Redesigning a nanobody against an Oceanospirillaceae histidine kinase

An asparagine sits on a helix of this histidine kinase from Oceanospirillaceae, right where a nanobody's CDR3 loop crosses the surface. Its amide can both donate and accept hydrogen bonds, and beside it lies a hydrophobic patch with an acidic rim. The structures and binding outcomes described here all come from computation, and none has been measured.

The target sequence, possibly a single domain of the kinase: MSQLAAHFDQEALSMLQEVMDDEFPELVDVYLRDSDQRLPLLHQAIAAESADDIRELAHSFKGASSNVSAHVLAELCFGLEKAGRDNELANVQEQLSDIEREYHQVKSLLQGMING

The starting nanobody: QVQLQESGGGLVQAGGSLRLSCAASGRTSVLRGVGWFRQAPGKEREFVAAVNWKTGSTYNADSVKGRFTISRDNAKNTVSLQMNSLKPEDTAVYYCAAGFVFKLDDDWYAYWGQGTQVTVSS

Modelled complex:
Amino acid sequence: MSQLAAHFDQEALSMLQEVMDDEFPELVDVYLRDSDQRLPLLHQAIAAESADDIRELAHSFKGASSNVSAHVLAELCFGLEKAGRDNELANVQEQLSDIEREYHQVKSLLQGMING
Amino acid sequence: QVQLQESGGGLVQAGGSLRLSCAASGRTSVLRGVGWFRQAPGKEREFVAAVNWKTGSTYNADSVKGRFTISRDNAKNTVSLQMNSLKPEDTAVYYCAAGFVFKLDDDWYAYWGQGTQVTVSS
């Protein structure tokens, strides 16, 4: 599955599906609904130039994305977390745009897995 | 949709005890790792203790073994940290955290409380 491999650690994702079994769709829905809310909060944190809020929200998003094996998205979130941690906010809007593009791909793929 | 709220922090003398509580609300059935981290001023956040939300298995950091006990109250969707024999070195902000997989590393936790201050005076 080359599309999944571009965005996920496929071995970890397969293990997660096996462990969660019939609860995997619920996990996906929880992750996606929470992550949909993380994006506007990140926009607000960037607009407020709040390095602490950027760091905390990005760390949470990184943790959630790691848990669903979306390692590419998790690495992007780590970059934004580091920017907030170091109070280096010059490029955070561009970093968030990259996160949003990757999240769109992750969301579409996860939805396909539970709907198809 | 998952939220965590800590309580129970405060000021206590060395040798004393405190019990921290973390209330989990929302769609908690998917959680697998719930635990406590702490951060003292100028230090990195460090693992304290965790419980597997499904199995009840617990793990404690070496620095708190024998003194701290983590437990889950299934009926109340809460996790507690009983802290005995407290030392000034235990002074920190304590954070409740949760994730979809059971891991001990801070990087695997998606949900975090706002923290509760524990201060141990000599």

Numbering runs sequentially along each chain, with no antibody scheme. The asparagine is target N67, and at the start it hydrogen bonds to the backbone of binder F100, V101 and W108. Each design changes the binder in the baseline, meaning the best design so far.

The first design pairs F100→M with Y109→D in CDR3, and it scores far below the starting baseline. F100 lies against target L27, V30, Y31, N67 and V68, while Y109 only grazes target H59 and G63. The variant cannot be placed reliably on the target, and neither change can be blamed alone.

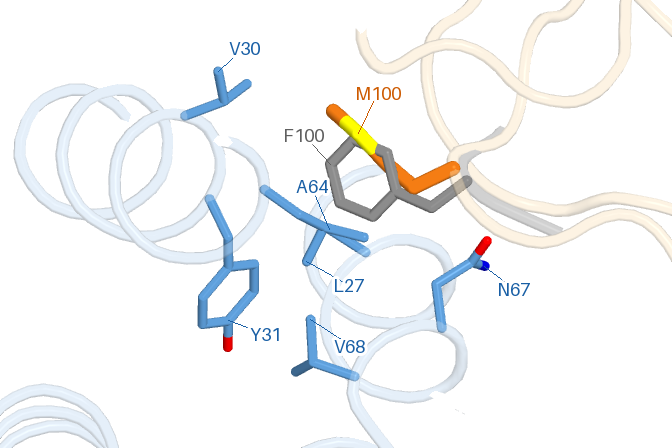
F100→M laid onto the baseline pose near target L27, Y31 and N67, with the old side chain gray, the new one orange and target residues blue. Only one of the repeated predictions is pictured each time, with dashes for its possible hydrogen bonds; only those that persist from model to model count as bonds in the text.

V30→W, in CDR1, is predicted to be strongly deleterious. The binder's valine nestles among target M20, E26, L27 and V30, and with tryptophan no dependable complex emerges. The indole ring is probably too large for that space.

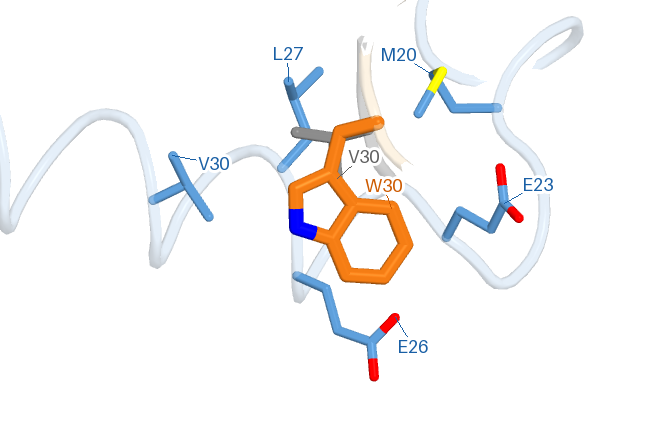
Binder V30→W among target M20, E26, L27 and V30.

V30→T also makes a much poorer predicted binder, again with an uncertain placement. Threonine has nearly the shape of valine but trades a methyl for a hydroxyl. Burying a hydroxyl without a partner is costly, which suggests that this spot needs nonpolar character as well as a suitable size.

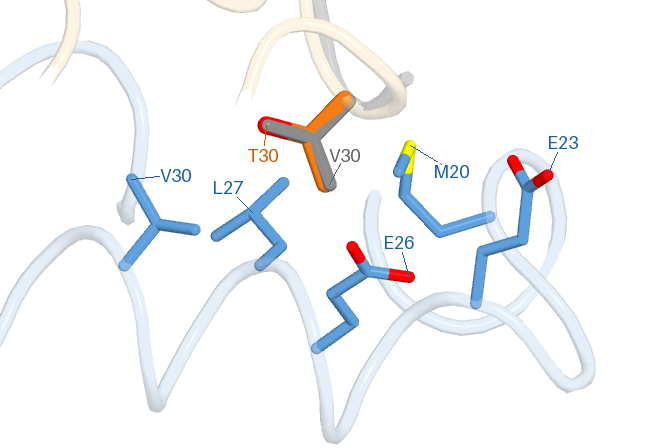
Binder V30→T beside target M20, E26, L27 and V30.

In CDR3, Y111→S is expected to hurt badly. The tyrosine rests against target D34 and hydrogen bonds to it, whereas the serine variant has no trustworthy pose. Serine keeps a hydroxyl, but likely lacks the reach and packing surface that the ring supplies.

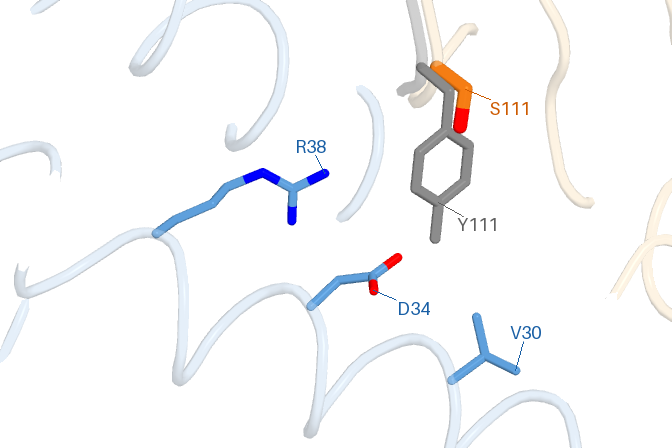
Y111→S with target V30, D34 and R38.

V101→N scores below the baseline. The asparagine keeps valine's backbone hydrogen bond to target N67 and adds further bonds to that residue. Elsewhere, binder R27 stops packing against target D29, and binder D106 loses a hydrogen bond to target H59. The new polar contacts may not repay those losses and the cost of shedding water.

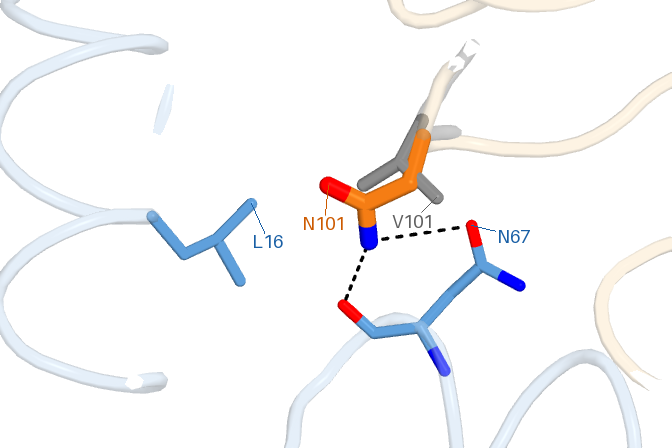
V101→N next to target L16 and N67.

With R27→K in CDR1, the design is inferior by the score. Arginine forms salt bridges with target E26 and D29 and leans on target D29 and V30, while lysine keeps only the V30 contact. Binder S29 gains a hydrogen bond to target E26, and binder D106 drops one to target H59. Arginine's broad guanidinium group seems to span the acidic rim better than lysine's amine.

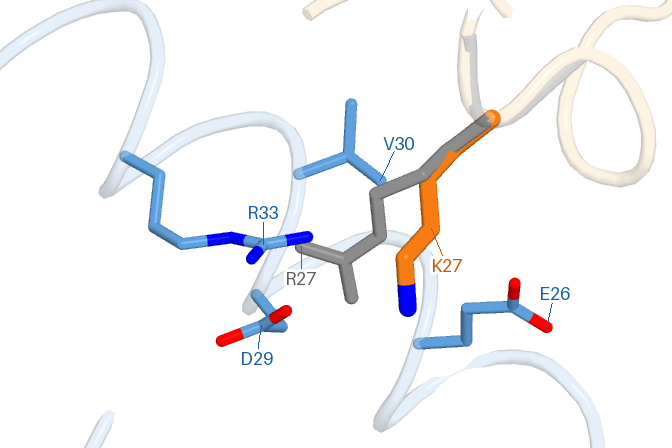
R27→K facing target E26, D29, V30 and R33.

Combining F100→M with V101→L gives a better predicted binder. Methionine retains the ring's contacts except that with target V68, and leucine packs against target N67 where valine made a backbone hydrogen bond. Binder V30 loses touch with target M20, and binder W108 stops packing against N67. A flexible chain may let the loop settle differently, but the credit belongs to the pair, and both changes enter the baseline.

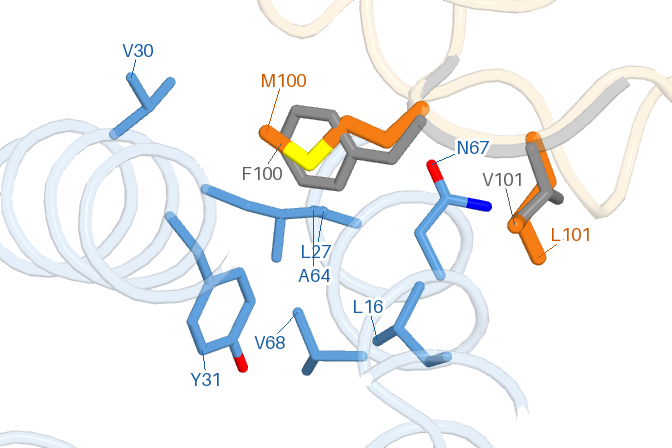
F100→M and V101→L with target L16, L27, Y31, N67 and V68.

L101→I is predicted to be beneficial and is carried forward. Both isomers lie against target N67, but the neighbouring binder M100 now touches target A64 and leaves target V30. Isoleucine branches closer to the backbone, which may steer the loop and reseat the methionine.

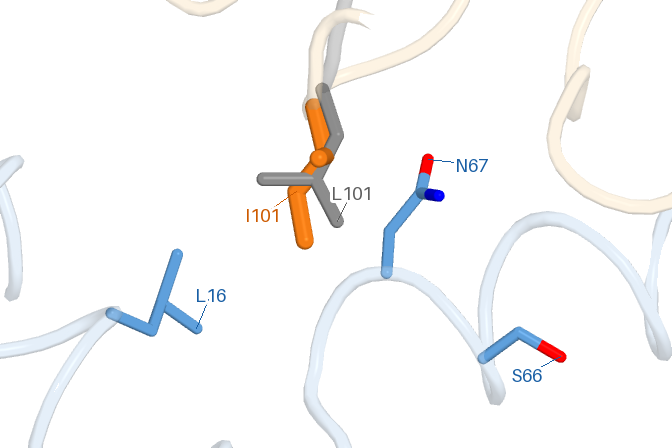
L101→I beside target L16, S66 and N67.

Back in CDR1, V30→F scores far below the baseline. Valine touches target E26, L27 and V30, but phenylalanine reaches only the last of these, and binder M100 loses target A64. As with tryptophan, the ring appears too bulky to sit where valine does.

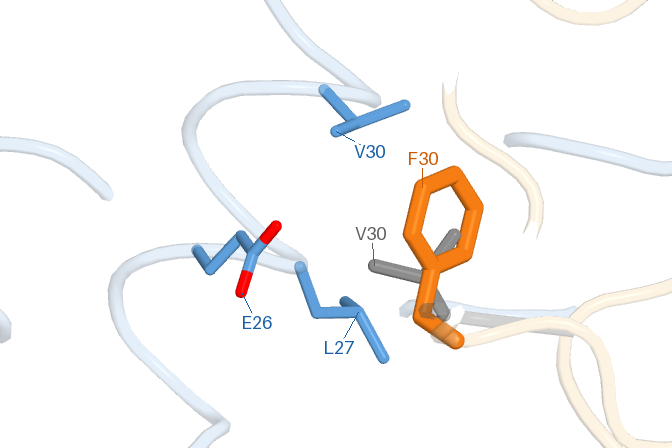
Binder V30→F with target E26, L27 and V30.

Together, D106→Y and Y111→P are expected to hurt severely. In the baseline, D106 hydrogen bonds to target H59 and Y111 to target D34. The variant yields no credible arrangement, and with both side chains replaced at once, their shares of the damage are unknown.

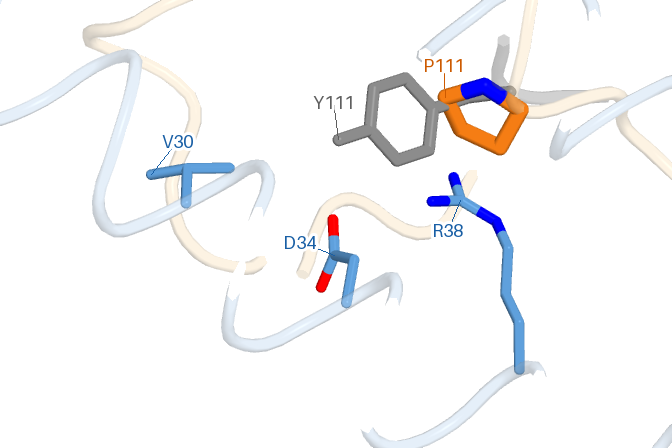
Y111→P laid onto the baseline pose, near target V30, D34 and R38.

I101→D produces a poorer predicted binder. Isoleucine sits against target N67, whereas aspartate hardly meets it, although binder M100 picks up a contact with target Y31. A short, charged side chain is plausibly better off in water than in isoleucine's place.

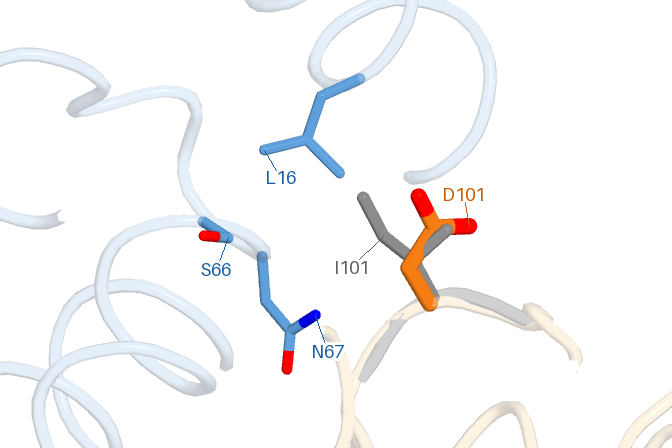
I101→D near target L16, S66 and N67.

The design carrying R32→K and I101→R is far inferior by the score. Lysine preserves the contact with target M20 and the salt bridge to target E23, and the new arginine touches target L16 as well as N67. However, binder V30 loses target L27, and binder R45 comes near the like-charged target R55. These shifts may contribute, but the contacts do not clearly explain so large a drop.

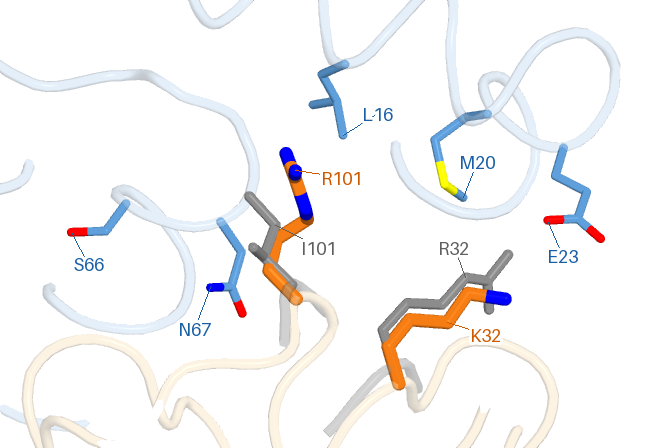
R32→K and I101→R with target L16, M20, E23 and N67.

G99→S, in CDR3, scores above the baseline and becomes part of it. Glycine only brushes target N67, while serine hydrogen bonds to it and leaves the other contacts intact. The small hydroxyl seems to add a bond without crowding anything, and replacing glycine may also steady the loop.

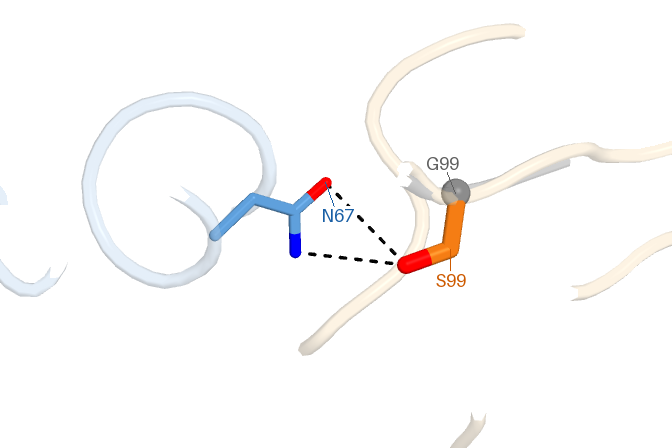
G99→S beside target N67.

On its own, Y111→P is predicted to be highly deleterious. The variant has no reliable pose, so this change is damaging even with D106 in place. Proline cannot reproduce tyrosine's hydrogen bond to target D34 and also constrains the backbone. Since serine fares badly here too, loss of the phenol ring is the simplest shared explanation.

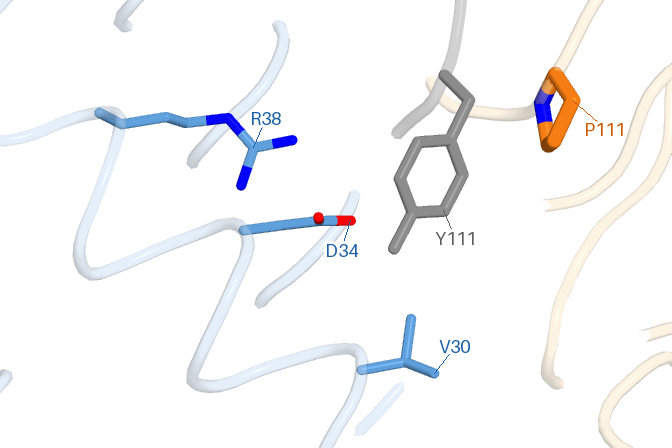
Y111→P with target V30, D34 and R38.

Y109→S leaves the design far below the baseline in score. Either side chain merely skims target H59, S60 and G63, and binder S29 even gains a hydrogen bond to target E26. The contacts do not account for the result, though the tyrosine might support the shape of CDR3 itself.

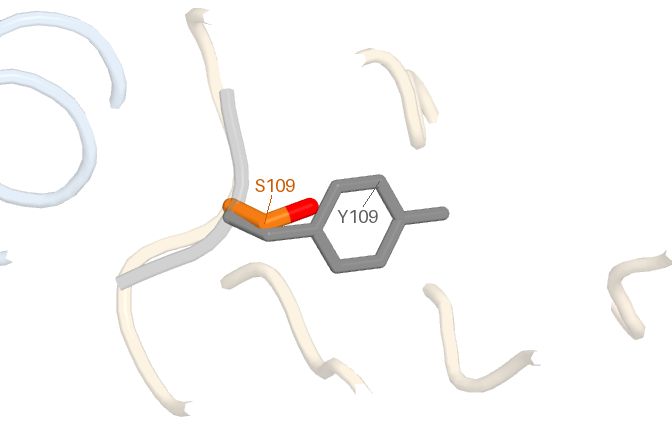
Y109→S, with no target residue close enough to be drawn.

In CDR1, S29→D is expected to hurt. Serine lies at the fringe of target E23 and E26, and aspartate brings a negative charge close to E26. Binder V30 also loses its contact with target L27. Repulsion from the acidic rim is the likely cause.

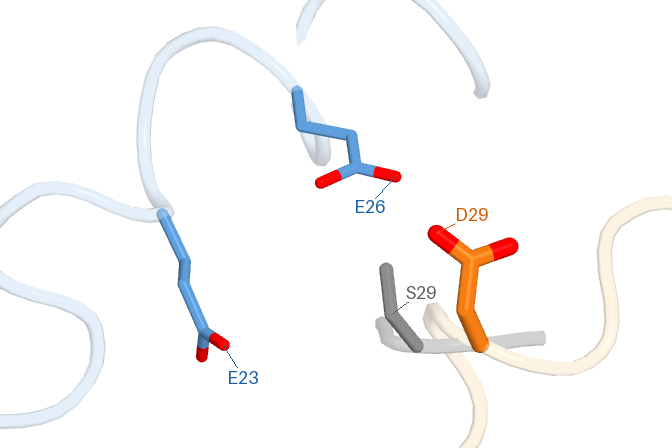
S29→D near target E23 and E26.

Pairing D106→G with A110→T makes a much poorer predicted binder. In the baseline, D106 bonds to target H59, while A110 tucks against target A64 and makes a backbone hydrogen bond to target S60. The variant cannot be positioned with confidence. Glycine could loosen the loop or threonine could crowd the helix, and this design does not separate the two.

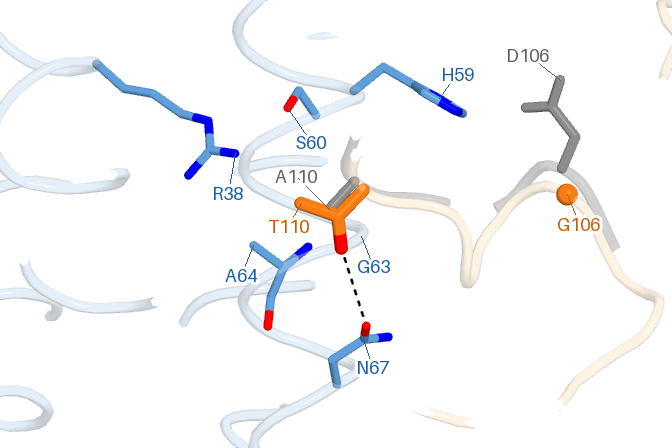
D106→G and A110→T with target H59, S60, G63 and A64.

I101→H with W108→R is predicted to be strongly deleterious. Histidine still lies against target N67, and arginine keeps the backbone bond to N67 but gives up tryptophan's packing against target S66. Binder D106 loses its hydrogen bonds to target H59, and binder R45 approaches target R55. New contacts, including binder F102 against target M15, apparently fail to compensate, though neither change is isolated.

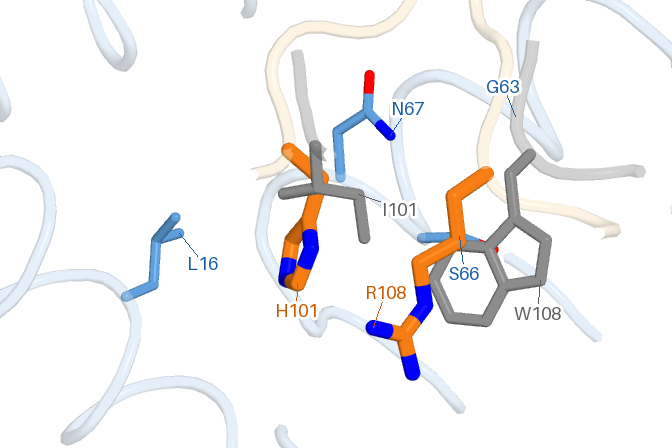
I101→H and W108→R near target L16, G63, S66 and N67.

S99→G and M100→F restore starting residues, and the result is far inferior by the score. The serine's hydrogen bond to target N67 disappears, while phenylalanine regains target V30, Y31 and V68 and leaves A64. Binder I101 gains a backbone bond to N67, but binder D106 loses its own to target H59, and binder D107 stops packing against target K62. Wider contact at one position may come at a cost farther along the loop.

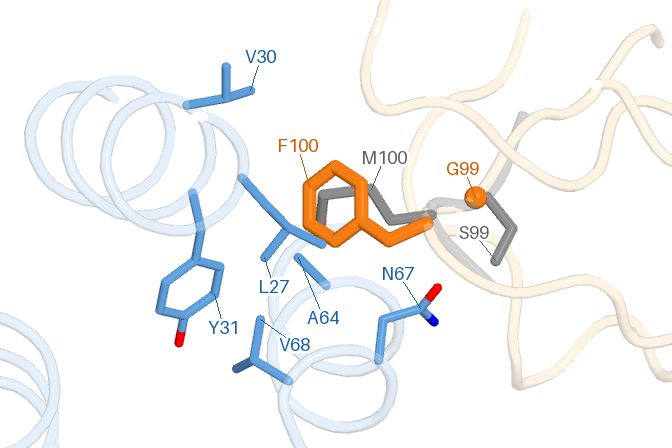
S99→G and M100→F with target L27, V30, Y31, A64, N67 and V68.

The best design overall carries G99→S, F100→M and V101→I. It scores far above the starting nanobody, and its interface is predicted with confidence.

Its sequence: QVQLQESGGGLVQAGGSLRLSCAASGRTSVLRGVGWFRQAPGKEREFVAAVNWKTGSTYNADSVKGRFTISRDNAKNTVSLQMNSLKPEDTAVYYCAASMIFKLDDDWYAYWGQGTQVTVSS

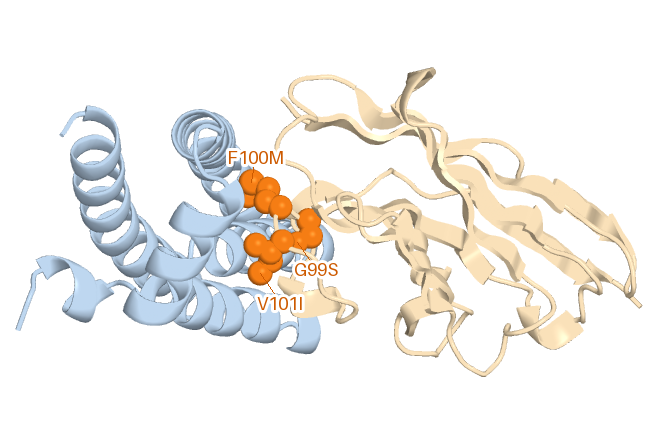
The final complex, with the target pale blue, the binder pale orange and the side chains that differ from the start as orange spheres.

The predictions favor a binder whose CDR3 fits closely around target N67. That means a small hydrogen-bonding serine at binder position 99 and a branched, nonpolar isoleucine at 101, with methionine at 100 reaching target L27 and A64, although methionine's contribution is never isolated. Tyrosine is favored at 111, against target D34, and at 109 despite its scant contact. The best design also keeps binder D106 on target H59, D107 on target K62, W108 on target S66 and A110 on target A64, though none of these is changed alone.

In CDR1, the predictions favor a compact, nonpolar valine at binder position 30 and an arginine at 27 to bridge target E26 and D29, with binder R32 still paired to target E23. They argue against rings or a hydroxyl at binder position 30, a negative charge at 29, asparagine or aspartate at 101, and giving up the tyrosine at either 109 or 111.